Engineer: Let's begin with the surface the binder has to cover. The target is a putative thioredoxin-disulfide reductase from Rosoideae incertae sedis, possibly a single domain of it. Target sequence: MGEVWDLQYRVSKRRRSMALAKVQEIVSANPVVIFSERYESYSVCVKQLFFLKLGAPYKAIDLDDESDAIEIHAALAKWTGQMRLPSVFIGGKHIGDCLKTWDLHHEGKLVPLLTEAQVACPLAQVLTESPEDEFPQPTLEKRKSLE
The binder is a 94-residue minibinder. Starting sequence: MSQAAYESMLEQAKNFAAEQVDVMKHRFLKRNPEASEEQAFEKYLKFKKKLLKQMEPVFNKHSPEQRERMKREVIEAMEEEFLKLLEELRRRKQ
What does the interface look like?

Analyst: The centre is a target helix presenting Val44, Lys47, Gln48, Phe51 and Leu52. Around it lie loop residues Tyr39, Pro57, Pro122 and Leu123, with Asp62 on a nearby strand. The binder covers this with two helices. On helix 1, Met9 and Phe16 pack against target Phe51, Gln12 against Pro57, and Val23 and His26 against Tyr39. Gln20 hydrogen-bonds to target Gln48 and Asp22 to Tyr39, while Glu19 forms a salt bridge with Lys47 despite sitting near the like-charged Asp62. On helix 2, Gln54 packs on target Leu52, Val58 on Phe51, and Pro57 and Lys61 on Leu123. Structures and outcomes alike are calculated, not measured, so nothing here shows that any design truly binds.

Engineer: The starting design is the first baseline. Take p.Lys43Arg, on helix 2. Does it sacrifice binding strength?

Analyst: No, predicted strength is preserved, and the baseline stays as it is. Neither Lys43 nor Arg43 holds a steady contact with the target. The edit also keeps the positive charge, so little changes on either count.

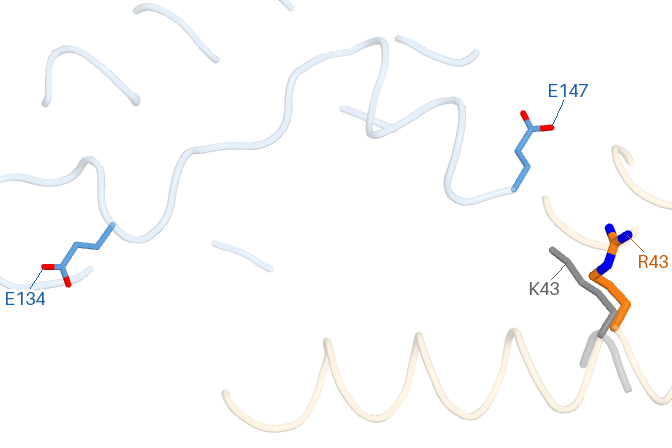
Close-up of p.Lys43Arg, with the old side chain in gray, the new one in orange, and target residues Glu134 and Glu147 in blue. Dashes in these pictures mark polar contacts in a single prediction; the text goes by what most predictions agree on, which may be fewer bonds.

Engineer: Further along helix 2, at the edge of the interface, is p.Lys61Arg. Stronger binder, weaker binder, or no change?

Analyst: No change is predicted, and the baseline stands. Lys61 hydrogen-bonds to the backbone of target Pro122 and packs on Leu123. Arg61 keeps both contacts and also packs on Pro122. The likely reason is that one long, positively charged side chain does much the same job as the other.

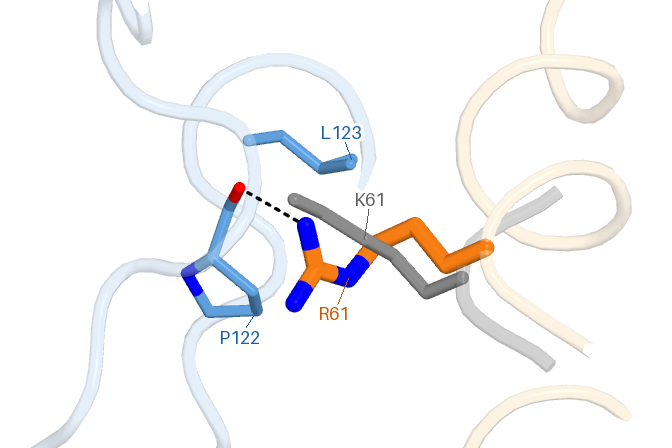
Close-up of p.Lys61Arg beside target residues Pro122 and Leu123.

Engineer: Next is a double mutant on helix 2, p.Gln54Asn with p.Met55Ser. Does it confer improved recognition of the target?

Analyst: No, recognition is predicted to worsen, so the baseline is kept. Gln54 packs on target Leu52, whereas Asn54 turns up against Phe135 instead. Met55 has only light contact with Phe51 and Leu52, and Ser55 keeps just a trace of it at Leu52. Both new side chains are shorter, which probably leaves Leu52 less well covered. The pair cannot say which edit matters more.

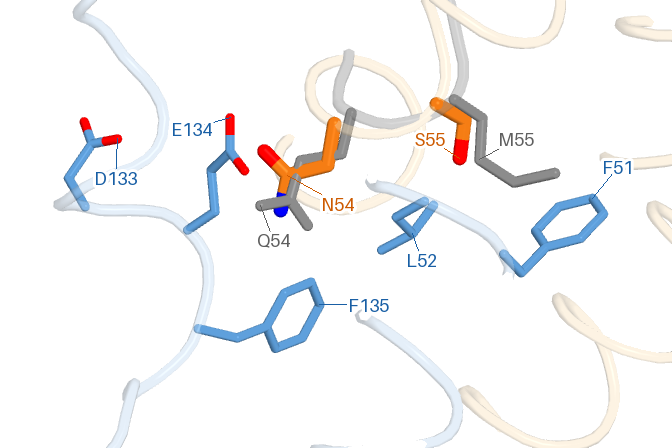
Close-up of p.Gln54Asn and p.Met55Ser near target residues Phe51, Leu52, Asp133, Glu134 and Phe135.

Engineer: Moving to helix 1, p.Gln12Glu comes together with p.Glu19Asn. Does binding go down after these?

Analyst: Yes, the model has it going down, and by a wide margin. The baseline is unchanged. Glu12 still packs on target Pro57, as Gln12 does. Asn19 loses the salt bridge with Lys47 and only grazes Arg38, though binder Asp22 gains a salt bridge with Arg38. Losing the charge at 19 is a plausible contributor, but the two edits are not separated here.

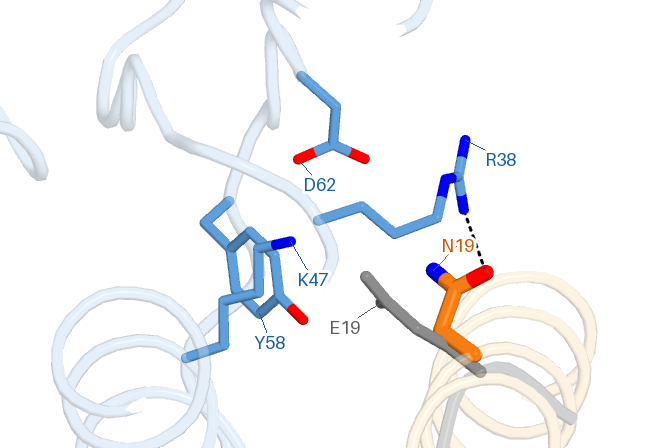
Close-up of p.Glu19Asn near target residues Arg38, Lys47, Tyr58 and Asp62.

Engineer: Then p.Ala13Trp, where a small helix 1 residue faces target Phe51. Is the target held more firmly than by the baseline?

Analyst: Less firmly, by prediction, so the baseline remains. Ala13 just reaches Phe51, while Trp13 packs fully on it. But Met9 loses its own packing on Phe51, and Gln12 and binder Pro57 lose theirs on target Pro57 and Leu123. Binder Leu51 and Val58 gain contacts with target Leu52 and Leu123. A side chain this large probably crowds its neighbours out.

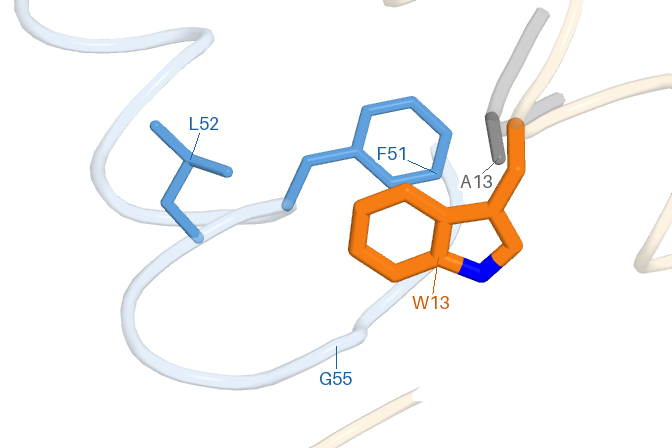
Close-up of p.Ala13Trp near target residues Phe51, Leu52 and Gly55.

Engineer: Where does the p.Gln20Asn and p.Asp22Val mutant land relative to the baseline?

Analyst: Far below it, by prediction, and the baseline is kept. Gln20 hydrogen-bonds to target Gln48, and Asp22 both hydrogen-bonds to and packs on Tyr39. Neither replacement is placed with confidence, so its new contacts can't be read. Valine cannot make a side-chain hydrogen bond, which may hurt at 22, but the blame can't be divided between the two.

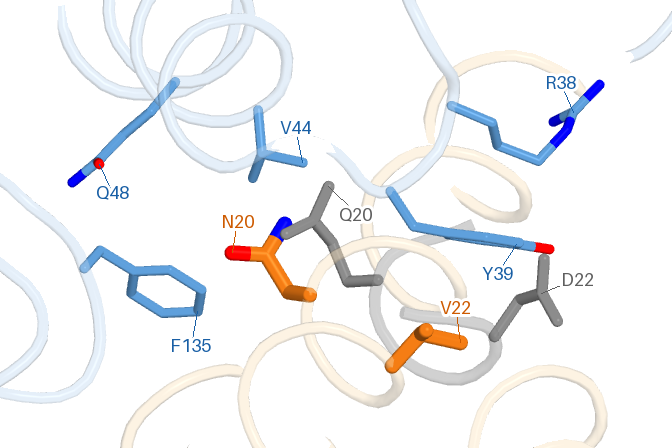
Close-up of p.Gln20Asn and p.Asp22Val near target residues Arg38, Tyr39, Val44, Gln48 and Phe135.

Engineer: Another helix 1 pair is p.Gln12Met with p.Gln20Leu. Does it sacrifice binding strength?

Analyst: No, predicted strength holds level, and the baseline stays. Met12 keeps the packing on target Pro57 and adds Phe51. Leu20 gives up the hydrogen bond to Gln48, leaving faint contact with Val44 and Gln48. One possibility is that the added greasy contact offsets the lost polar one.

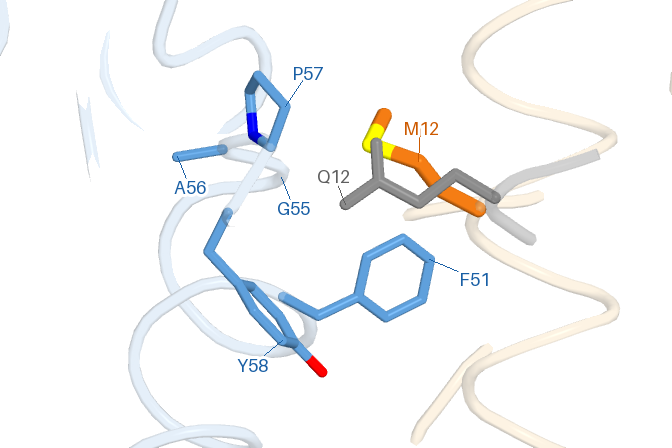
Close-up of p.Gln12Met near target residues Phe51, Gly55, Ala56, Pro57 and Tyr58.

Engineer: Back on helix 2, sort p.Leu45Glu: stronger, weaker, or no change?

Analyst: A stronger binder, by prediction, and Glu45 is carried forward in a new baseline. Neither Leu45 nor Glu45 makes a steady contact with the target, so the contacts don't explain the gain. The position lies in a lysine-rich stretch of the binder, where a negative charge might suit the helix itself, but that is only a guess.

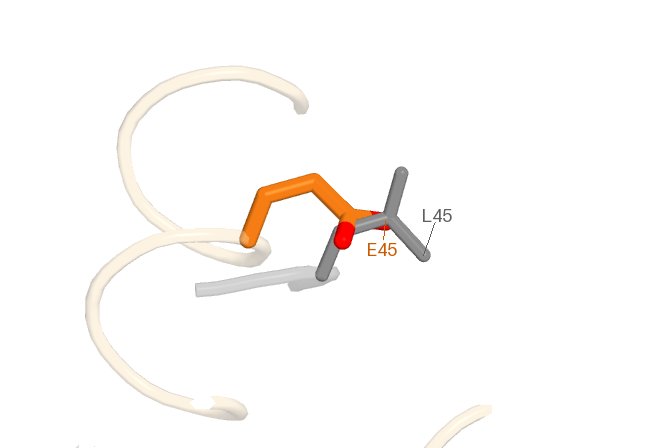
Close-up of p.Leu45Glu, with no target residue close enough to be drawn.

Engineer: On that new baseline, p.Glu19His joins p.Pro57Gly, one edit on each helix. Does recognition improve?

Analyst: No; predicted recognition is unaffected, and the baseline stands. His19 replaces the salt bridge to target Lys47 with a hydrogen bond, and packs on Lys47 and Arg38. Gly57 hardly reaches Leu123, which binder Pro57 packs on. The pose shifts and Val23 loses Tyr39. Retaining a polar link to Lys47 may help explain the tolerance.

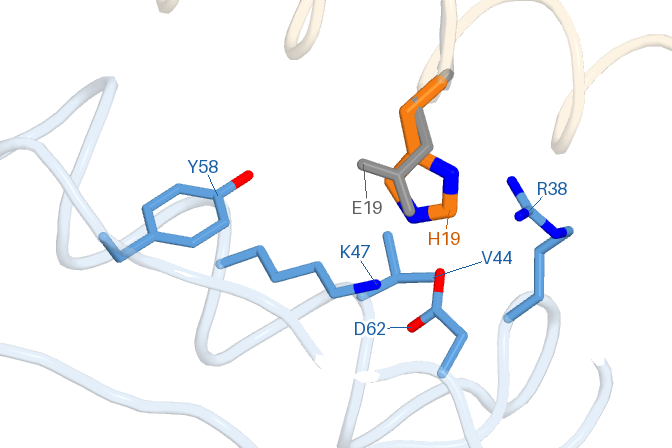
Close-up of p.Glu19His near target residues Arg38, Val44, Lys47, Tyr58 and Asp62.

Engineer: Does binding go down after p.Ala13Tyr and p.Val23Leu, both on helix 1?

Analyst: Yes, and steeply, in the predictions; the baseline is kept. Tyr13 packs on target Phe51, but Met9 loses that same contact. Leu23 keeps Val23's packing on Tyr39 and Val44. Bulk at 13 is the likelier problem, though this mutant alone can't prove it.

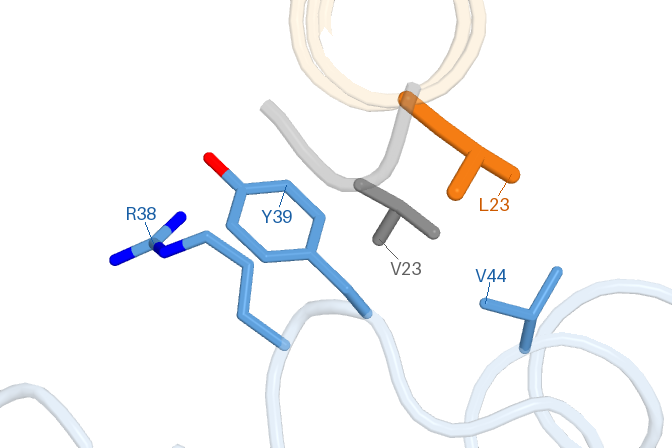
Close-up of p.Val23Leu near target residues Arg38, Tyr39 and Val44.

Engineer: With p.Met55Phe on helix 2, is the target bound more firmly?

Analyst: Just as firmly, by prediction, so the baseline doesn't move. Met55 packs on target Phe51, and Phe55 packs on both Phe51 and Leu52. One large nonpolar side chain seems to serve about as well as another.

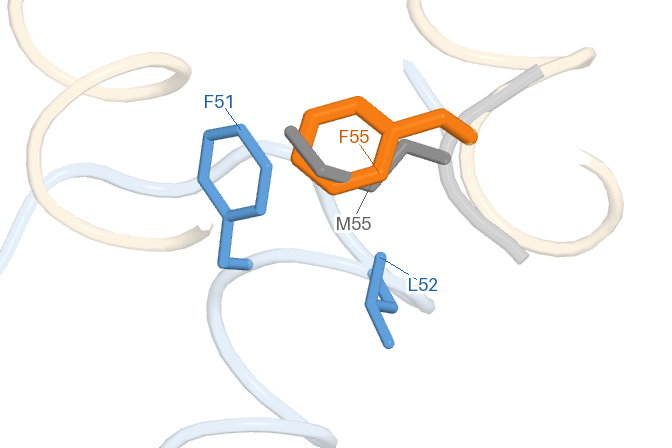
Close-up of p.Met55Phe near target residues Phe51 and Leu52.

Engineer: Now position 19 by itself, as p.Glu19Leu. Where does it land?

Analyst: Below the baseline, by prediction, so Glu19 stays. Leu19 packs on target Arg38, but the packing and salt bridge with Lys47 are gone. An uncharged side chain probably suits this basic patch poorly, even though Glu19 sits near Asp62.

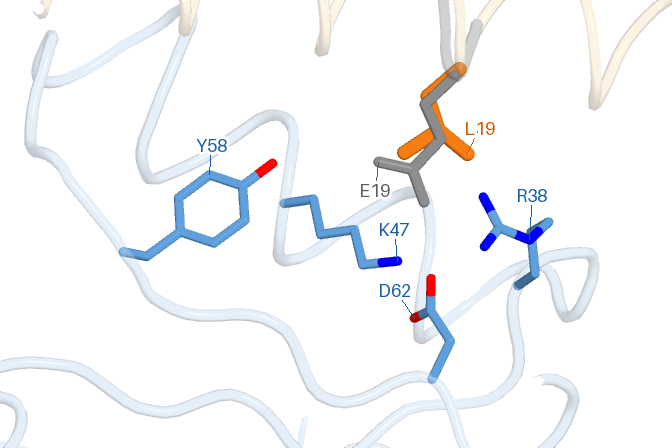
Close-up of p.Glu19Leu near target residues Arg38, Lys47, Tyr58 and Asp62.

Engineer: And p.Glu19Asp together with p.Lys43Ile: is strength sacrificed?

Analyst: No, predicted strength is preserved, with the baseline unchanged. Asp19 trades the salt bridge with target Lys47 for one with Arg38, while Val23 loses its packing on Tyr39. Ile43, like Lys43, has no steady target contact. Keeping a negative charge at 19 is probably what counts.

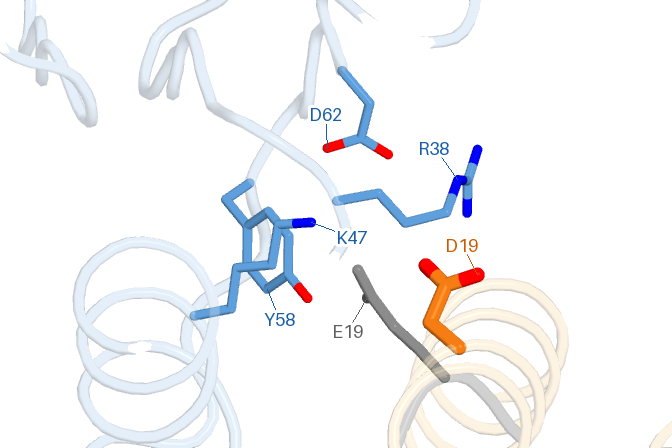
Close-up of p.Glu19Asp near target residues Arg38, Lys47, Tyr58 and Asp62.

Engineer: Position 13 again, as p.Ala13Phe. Which bin?

Analyst: Weaker binder, by a large predicted margin; Ala13 stays in the baseline. Phe13 packs on target Phe51, yet the pose shifts. Met9 and Val58 lose Phe51, and Gln12 loses Pro57, while Val58 picks up Leu123. As with tryptophan, one aromatic contact seems to cost several others.

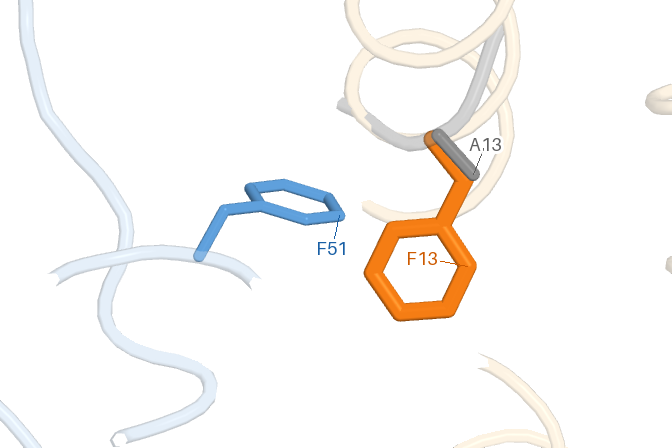
Close-up of p.Ala13Phe beside target residue Phe51.

Engineer: Does p.Gln12His with p.Lys61Leu, one edit on each helix, improve recognition?

Analyst: Yes, recognition is predicted to improve, and both edits enter the new baseline. Gln12 packs on target Pro57 alone; His12 packs on Phe51, Pro57 and Tyr58. Leu61 drops the hydrogen bond to Pro122 but still packs on Pro122 and Leu123. Met9 gains Pro57, and Phe16 gains Tyr58. An aromatic ring plausibly suits the surface around 12, but the gain belongs to the pair.

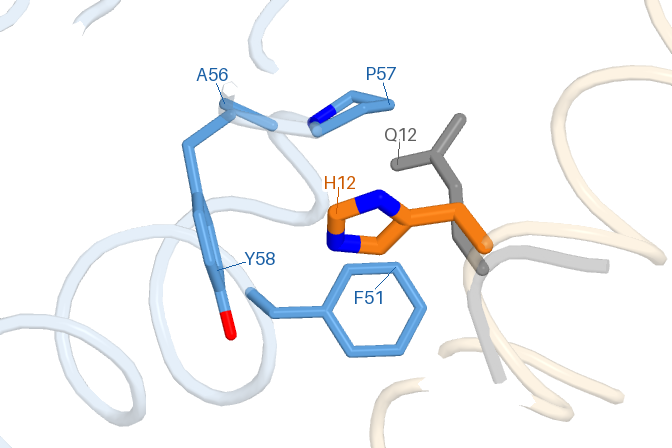
Close-up of p.Gln12His near target residues Phe51, Ala56, Pro57 and Tyr58.

Engineer: On this baseline, p.Val23Leu appears alone. Does binding go down?

Analyst: No, it stays level in the predictions, and the baseline is kept. Leu23 packs on target Tyr39 and Val44, just as Val23 does. Phe16 loses Tyr58 and Glu19 loses Lys47, with no net predicted cost. This adds to the suspicion that Tyr13 did the damage in the earlier pair, though the baseline then was different.

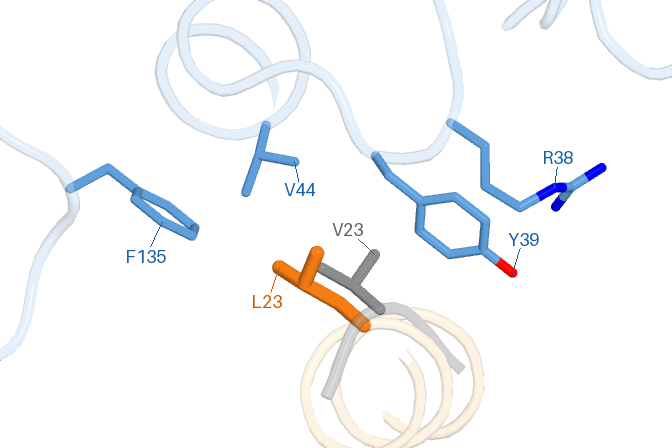
Close-up of p.Val23Leu near target residues Arg38, Tyr39, Val44 and Phe135.

Engineer: So which design is the overall best?

Analyst: The current baseline, which carries p.Leu45Glu, p.Gln12His and p.Lys61Leu. It is predicted to be far better than the starting design. Best sequence: MSQAAYESMLEHAKNFAAEQVDVMKHRFLKRNPEASEEQAFEKYEKFKKKLLKQMEPVFNLHSPEQRERMKREVIEAMEEEFLKLLEELRRRKQ

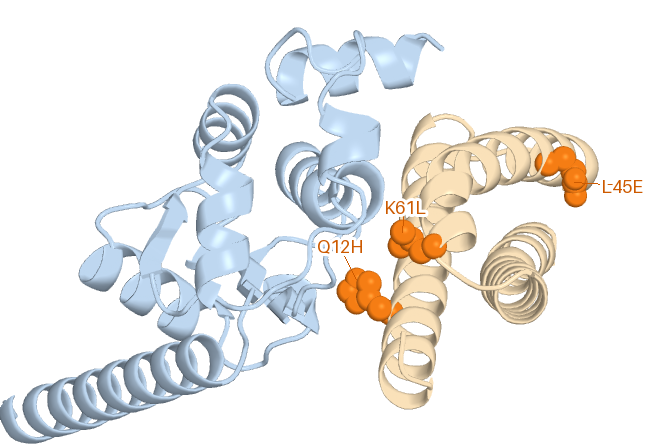
The whole final complex, with the target in pale blue, the binder in pale orange, and the side chains that differ from the start as orange spheres.

Engineer: What does this target want from a binder?

Analyst: The predictions favor a nonpolar core over target Phe51 and Leu52, supplied by Met9, Phe16 and Val58, with a large nonpolar residue at 55. Position 13 should stay small: Trp and Phe each lose alone, and Tyr loses in a pair. Position 12 favors a side chain that packs across Phe51, Pro57 and Tyr58, as His does, while Leu61 can cover Pro122 and Leu123; those two were only tested together. Position 19 favors an acid facing Lys47 and Arg38. Leu is worse there, and His is tolerated only as part of a pair. At 23, Val and Leu both suit Tyr39 and Val44.

Keeping Asp22 by Tyr39 and Gln54 on Leu52 looks prudent, though each was changed only alongside another residue. The Gln20 hydrogen bond seems less essential, since Leu20 was tolerated alongside Met12. Away from the contacts, Glu45 is favored for reasons the interface doesn't reveal. What to avoid, then, is bulk at 13, an uncharged side chain at 19, and shortening 54 and 55 together.